The target is a class II aldolase/adducin N-terminal domain-containing protein from Pseudomonas.

Target sequence: MHEELLQAAARLTTKGFFQQSGDSLSLLQPGSGLMLLLQQGGEVQQVALERPTDNLSRLHAEVYRLRGDVGAVATLSSRWSLQLGELGEAMPAVFDEQARHIGRSWAPATAQQLPALLAAGGNAGLVDGHLLALGVTRNRMLFNAELFEKCAMAYVLARLGGGRVRQVPWWVRLIAGRRLLKDQANAAASHAFGQPAAELGAY

Starting nanobody, numbered sequentially rather than by an antibody scheme: QVQLQESGGGLVQPGGSLRLSCAASGSTEFITLLGWYRQAPGKQREPVAISAIGGFTRYAEPVKGRFTISRDNAQNKVYLQMNSLKPEDTAVYYCWLSRIGSTYKSWGQGTQVTVSS

Computed backbone of the complex, before any changes:
């Protein structure tokens, strides 16, 4: 797990996602009440979920408390996600994969709003000026962060062109959302037995 | 609020079988996980079997192949069929449910299962 966290940080750094104060990554250690946490500029720390040590570790711990399906959490500063935050709106689901893997978006929010935001089941969006990205596994969290960034770029560029952007049809979002919920429920069941969630197949 | 009531516990000989039942009352349409936990004397409460929305099931290693969780959505009931019971299965069994994206959890009162000669 330590090595997996460092590999994720290296990948996100190469992509320009993990570079500013407030950027962070964590992996849940299922069944232990612990997470491994890496903050930008720091070292990997083992943190008890019931005793977070600062505001950022408290945010990660709160996500794990609110979402039993989540096995990995990131706060990131990727370019198009931050540009999307300047629009002040929730990004619509313009691509099927967005609905299938990220779920419902939210408008830029604060950490105090996390309970309401996460209850809707979404896996990525702006919180306190950073991209919050969640996954049932490390690889799913990485995928969701990168997917959100790609969707944000497409959306922001379409908006700069003066166009309106249409959501995918509601029945697509409903079907995709039910499939996502099944994946999340499976992951939560695994975590209840102190086991990591299975890595989902490649896309 | 959802209220849970367990039944079906009792005393049984090694190798015997029991079927636990849990009746749920109240609004259950947003519940995504339900199942059974157990607590043996002097031990922590541990998961036994969990059924997730969409039919996914998980079992603790010691009970795999012997226990089967099932649900009757029409009657708002969940069952635990326990076969080939062993003395180490002796515990209070609790019905449990939860919802993804929420801290909502509900527990039943528990039903005693004792496996002894």
């Amino acid at each position: 797990m330590h090595e997996e966290l460092l590999q994720a940080a290296a990948r996100l750094t190469t992509k320009g996602f993990f570079q500013q104060s407030g950027d962070s990554l964590s992996l849940l250690q299922p069944g232990s009440g612990l997470m491994l946490l890496l903050q930008q500029g720091g070292e990997v720390q083992q943190v008890a979920l019931e005793r977070p040590t600062d505001n950022l570790s408290r945010l990660h711990a709160e996500v794990y408390r609110l979402r039993g399906d989540v096995g990995a959490v990131a706060t990131l500063s990727s370019r198009w996600s931050l540009q999307l935050g300047e629009l002040g709106e929730a990004m619509p689901a313009v691509f099927d994969e967005q609905a299938r893997h990220i779920g419902r978006s939210w408008a830029p929010a604060t950490a105090q709003q996390l309970p309401a935001l996460l209850a809707a089941g979404g896996n990525a969006g702006l919180v306190d000026g950073h991209l919050l990205a969640l996954g049932v596994t490390r690889n799913r969290m990485l995928f969701n962060a990168e997917l959100f960034e790609k969707c944000a770029m497409a959306y922001v560029l379409a908006r700069l062109g003066g166009g309106r952007v249409r959501q995918v049809p509601w029945w697509v979002r409903l079907i995709a959302g039910r499939r996502l919920l099944k994946d999340q429920a499976n992951a939560a069941a695994s975590h209840a037995f102190g086991q990591p969630a299975a890595e989902l197949g490649a896309y | 609020q959802v209220q849970l009531q367990e039944s079906g516990g009792g005393l049984v000989q090694p190798g015997g079988s029991l079927r636990l039942s849990c009746a749920a009352s109240g609004s259950t349409e947003f519940i995504t996980l339900l199942g059974w936990y157990r607590q043996a004397p002097g031990k922590q409460r541990e998961p036994v079997a969990i059924s997730a929305i969409g039919g996914f099931t998980r079992y603790a290693e010691p009970v795999k192949g012997r226990f089967t969780i099932s649900r009757d959505n029409a009657q708002n009931k969940v069952y635990l069929q326990m076969n080939s019971l062993k003395p180490e299965d002796t515990a209070v069994y609790y019905c449990w449910l939860s919802r993804i994206g929420s801290t909502y959890k509900s527990w039943g009162q528990g039903t005693q299962v004792t496996v002894s000669s």

All structures and binding outcomes here are computer predictions, and none has been measured.

What does A52Y, in the binder's CDR2, do to the starting baseline?

It brings a large predicted loss. Ala52 rests against the target's helical Ala185, whereas the tyrosine variant cannot be placed with confidence. An aromatic ring probably needs more room than this close approach allows.

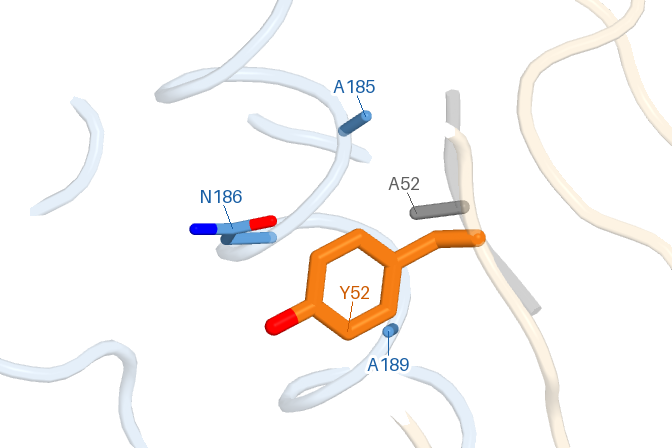
A52Y beside target Ala185, Asn186 and Ala189, with the old side chain gray, the new one orange and target residues blue. Each close-up shows one of several predicted models, with close polar atoms joined by dashes; the text counts only contacts that most of the models share.

How does A52G fare at the same position?

Predicted affinity is lower. Glycine removes the methyl group that meets target Ala185, and no reliable binding arrangement emerges. The lost nonpolar contact, a more flexible loop or both could be responsible.

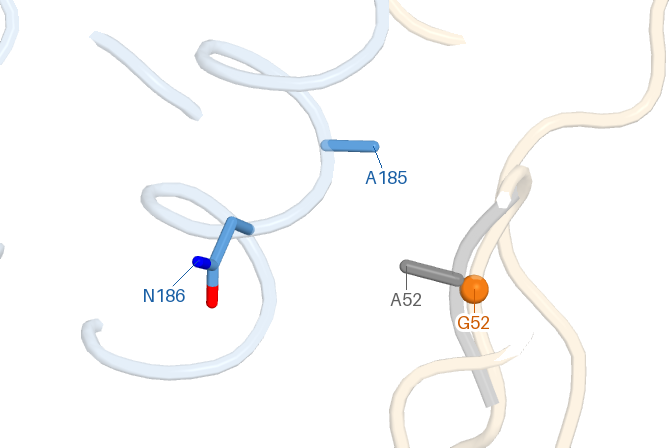
A52G with target Ala185 and Asn186.

What about an aliphatic side chain there, with A52L?

This substitution is predicted to be strongly deleterious, and the variant's position on the target is uncertain. Leucine is nonpolar like alanine but much larger, which suggests that space beside target Ala185 is limited. The baseline keeps Ala52.

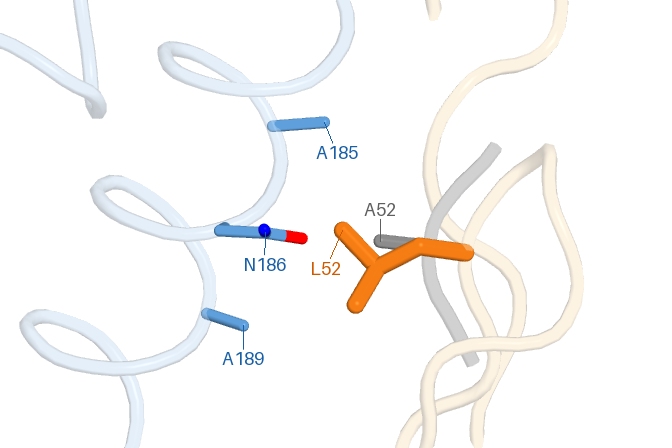
A52L with target Ala185, Asn186 and Ala189.

What happens when Y59F in CDR2 is paired with S102R in CDR3?

The pair is predicted to destabilize the complex greatly. In the baseline, Tyr59 only grazes target Phe193, and Ser102 forms a backbone-to-backbone hydrogen bond with Leu66 of the target. The variant drops a hydroxyl at one site and adds a long, charged side chain at the other. It yields no dependable structure, and neither substitution can be blamed alone.

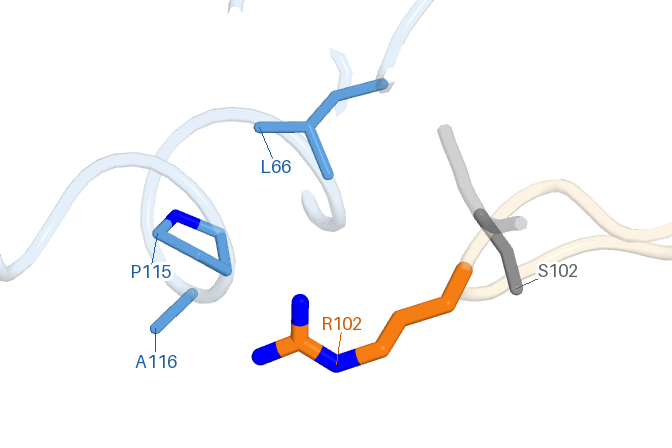
S102R, with the variant laid onto the baseline's pose, near target Leu66, Pro115 and Ala116.

How do two tyrosines, T32Y in CDR1 and F56Y in CDR2, affect the design?

Predicted affinity is far lower. Thr32 originally lies against target Leu181, and Phe56 against target Asn186 and Ala189. Both substitutions add bulk facing the same helix, so crowding is plausible, but the new contacts are uncertain and the two effects cannot be separated.

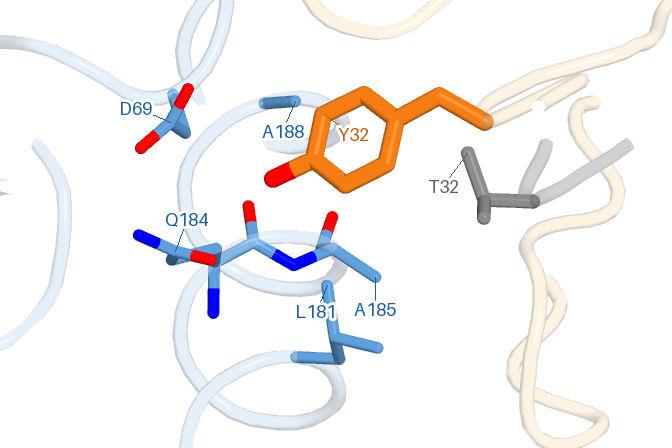
T32Y with target Asp69, Leu181, Gln184, Ala185 and Ala188.

What follows from Y59M on its own?

A large predicted loss follows, with no trustworthy placement of the binder. The marginal contact between Tyr59 and target Phe193 does not explain this. Perhaps the ring supports the nanobody's own structure in a way that flexible methionine cannot.

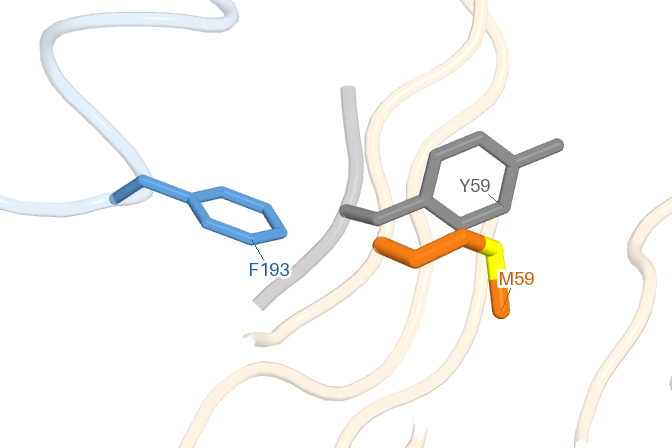
Y59M with target Phe193.

What is the effect of F56S in CDR2?

Predicted affinity is higher, and this variant becomes the baseline. Where Phe56 leans on target Asn186 and Ala189, Ser56 hydrogen-bonds to Asn186. The binder's Arg58 also gains contact with Ala189. A small hydroxyl-bearing residue may suit the asparagine's polar amide better, while leaving room for its neighbor to settle.

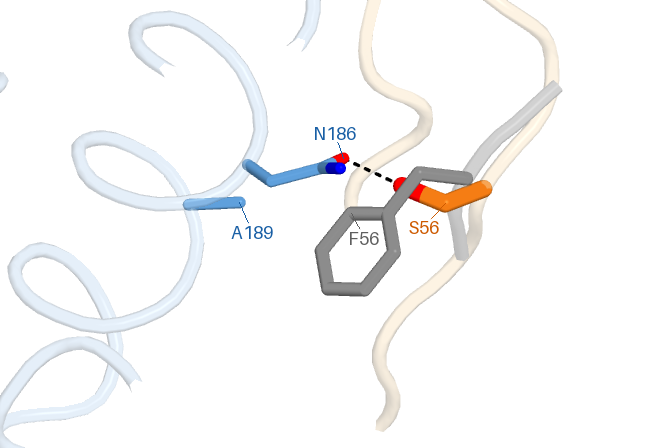
F56S with target Asn186 and Ala189.

How does this baseline respond to A52P together with R58F, both in CDR2?

The combination is predicted to stabilize the complex, and both substitutions are carried forward. Pro52 keeps alanine's contact with target Ala185 and extends to Asn186 and Ala189. Phe58 gives up arginine's hydrogen bonds to target Ser190 and the Asn186 backbone, and lies across Asn186, Ala189, Ser190 and Phe193. The binder's Ile50 now reaches Ala189 too, while its Ser56 loses the bond to Asn186. Broader nonpolar coverage of the helix seems to outweigh the lost hydrogen bonds, though neither substitution can take sole credit.

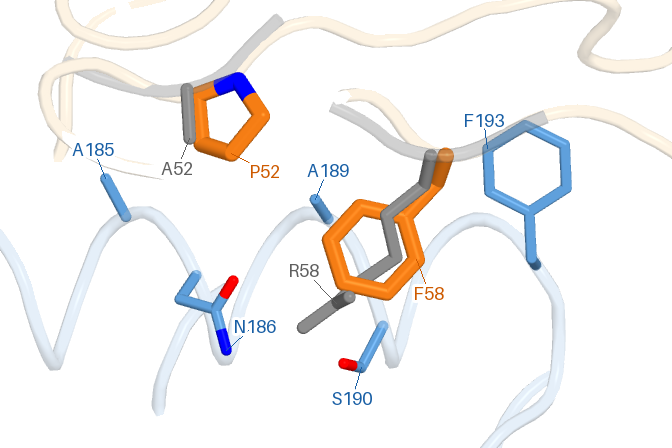
R58F and A52P with target Ala185, Asn186, Ala189, Ser190 and Phe193.

What does I100T do in CDR3?

It is predicted to be about neutral, so Ile100 stays. Isoleucine touches target Asp69, Leu181, Gln184 and Ala185; threonine keeps the last two and hydrogen-bonds to the Ala185 backbone. Elsewhere, binder Ile53 settles against target Lys182, while binder Leu33 loses target Ala188. These gains and losses appear to cancel.

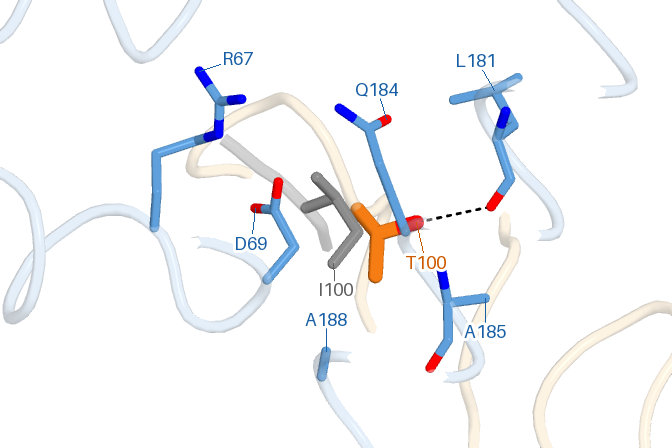
I100T with target Arg67, Asp69, Leu181, Gln184, Ala185 and Ala188.

How does the same exchange play out in CDR2, as I53T?

The substitution is predicted to be deleterious. Both isoleucine and threonine merely brush target Lys182 and Ala185, so the contacts offer no clear explanation. Ile53 is retained.

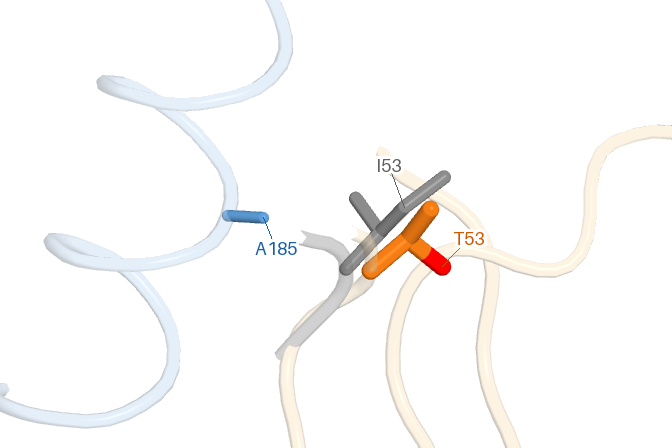
I53T with target Ala185.

What comes of F58S?

Predicted affinity is much lower, and the variant has no well-defined place on the target. Serine is probably too small and polar to replace a ring that spans the target helix from Asn186 to Phe193.

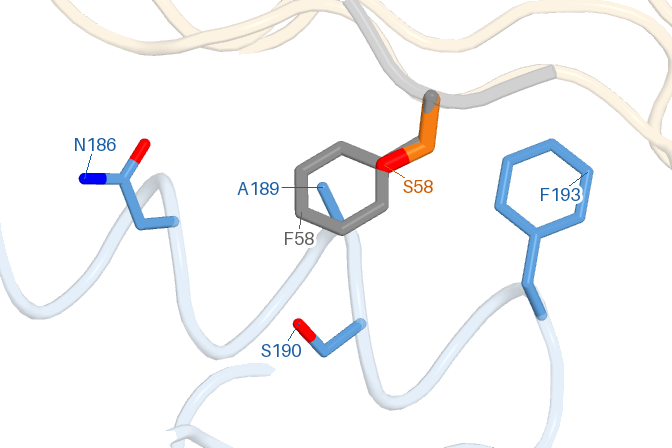
F58S with target Asn186, Ala189, Ser190 and Phe193.

What if F58W is combined with G101V in CDR3?

The result is a large predicted loss. Trp58 still meets target Ala189, Ser190 and Phe193, but no longer Asn186. Val101 touches target Ala119 without the backbone hydrogen bond that Gly101 makes to it. The larger ring may fit less well, or branched valine may distort the loop; the pairing leaves the cause open.

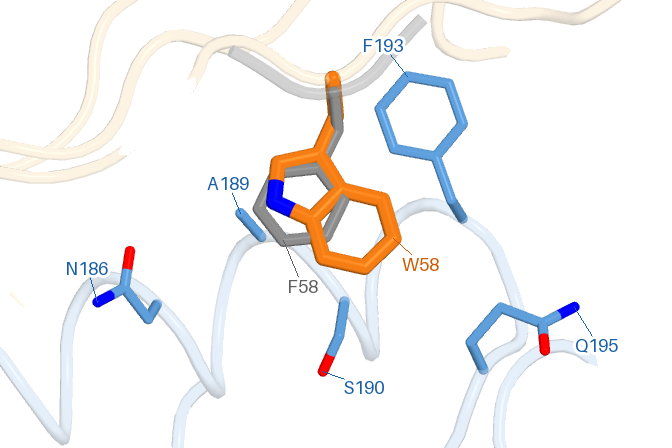
F58W with target Asn186, Ala189, Ser190, Phe193 and Gln195.

How does G101H alone compare with the baseline?

It gives a predicted gain and joins the baseline. In place of glycine's backbone bond to target Ala119, His101 nestles against Arg67, Ala119 and Gly121 and hydrogen-bonds to Gln184. Next door, binder Ile100 trades target Asp69 for Ala188. Histidine's flat, polar ring seems suited to bridging the target's loops and helix.

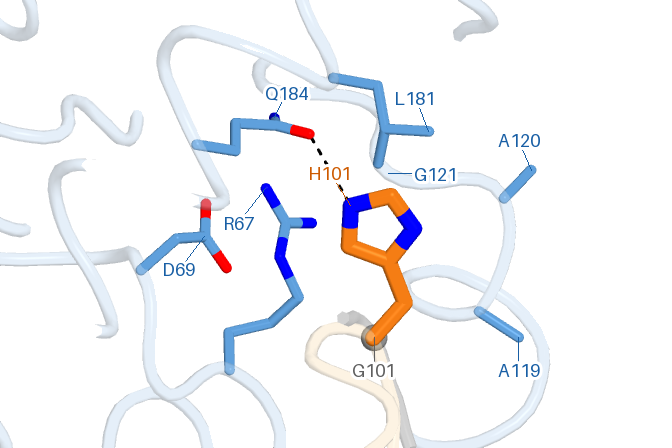
G101H with target Arg67, Asp69, Ala119, Ala120, Gly121, Leu181 and Gln184.

What happens with P52D in CDR2?

It is predicted to destabilize the complex. Asp52 holds on to target Ala185 but lacks proline's reach to Asn186 and Ala189. Binder Leu33 gains target Ala189, yet binder Thr32 and Phe58 lose target Leu181 and Ser190, respectively. A carboxylate is probably a poor match for this alanine-rich surface.

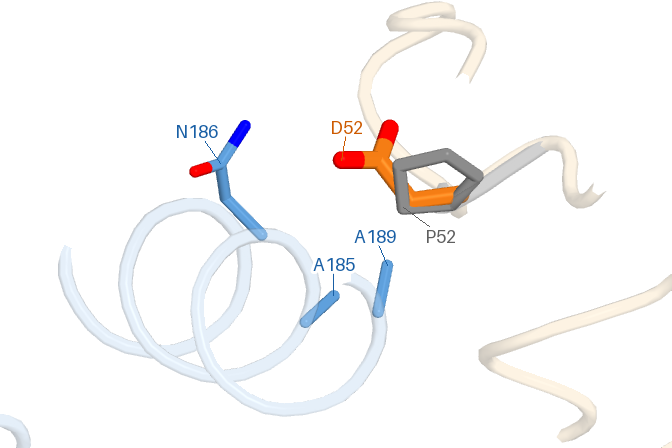
P52D with target Ala185, Asn186 and Ala189.

How does I50S, also in CDR2, affect the complex?

It is predicted to be highly deleterious. Ile50 contacts target Ala189 and Phe193, whereas Ser50 meets only Phe193. The backbone of binder Gly54 gains a hydrogen bond to target Asn186, but in CDR3, Ser102 loses its bond to target Leu66 and Thr103 parts from target Arg65. Removing hydrophobic bulk here may shift the whole binder.

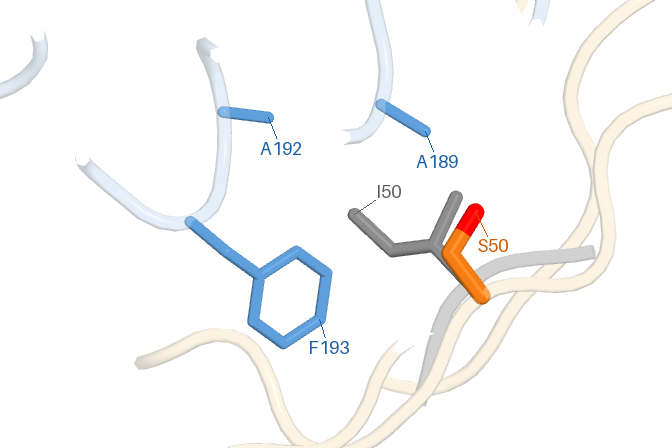
I50S with target Ala189, Ala192 and Phe193.

The best design overall carries A52P, F56S, R58F and G101H. Its predicted affinity is far higher than that of the starting nanobody, and its interface is modelled with confidence.

Final sequence: QVQLQESGGGLVQPGGSLRLSCAASGSTEFITLLGWYRQAPGKQREPVAISPIGGSTFYAEPVKGRFTISRDNAQNKVYLQMNSLKPEDTAVYYCWLSRIHSTYKSWGQGTQVTVSS

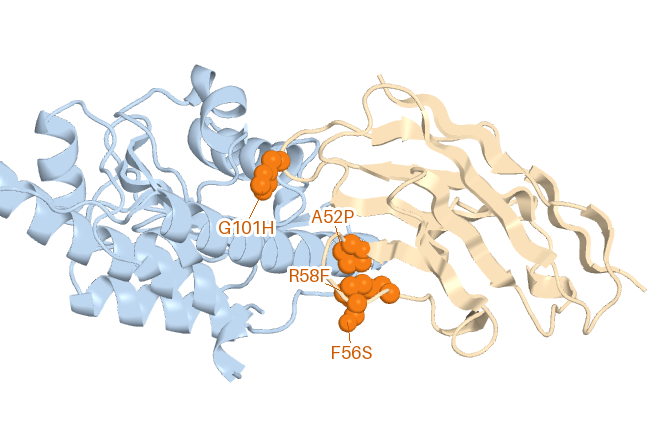
The whole final complex, with the target pale blue, the binder pale orange and side chains that differ from the start as orange spheres.

The predictions favor a binder that covers the target helix from Leu181 to Phe193 with closely fitting, mostly nonpolar side chains. Binder Thr32 and Leu33 cover target Leu181, Ala185 and Ala188, while framework Pro47, hydrophobic Ile50 and aromatic Phe58 gather around target Phe193. Position 52 appears to need a compact nonpolar residue, with proline favored in combination with Phe58, and small, polar serine is preferred to phenylalanine at 56.

In CDR3, the predictions favor histidine at 101, bonded to target Gln184, and accept isoleucine or threonine at 100. The backbones of binder Ile100 and Ser102 pair with target Gly68 and Leu66, and binder Thr103 rests on target Arg65 and Leu66.

They disfavor bulky residues, glycine or aspartate at 52 and serine at 50 or 58. Threonine at 53 and methionine at 59 are also disfavored, even though those positions make little contact. The combinations Y59F with S102R, T32Y with F56Y, and F58W with G101V are predicted to be costly as pairs, with each member's share unknown.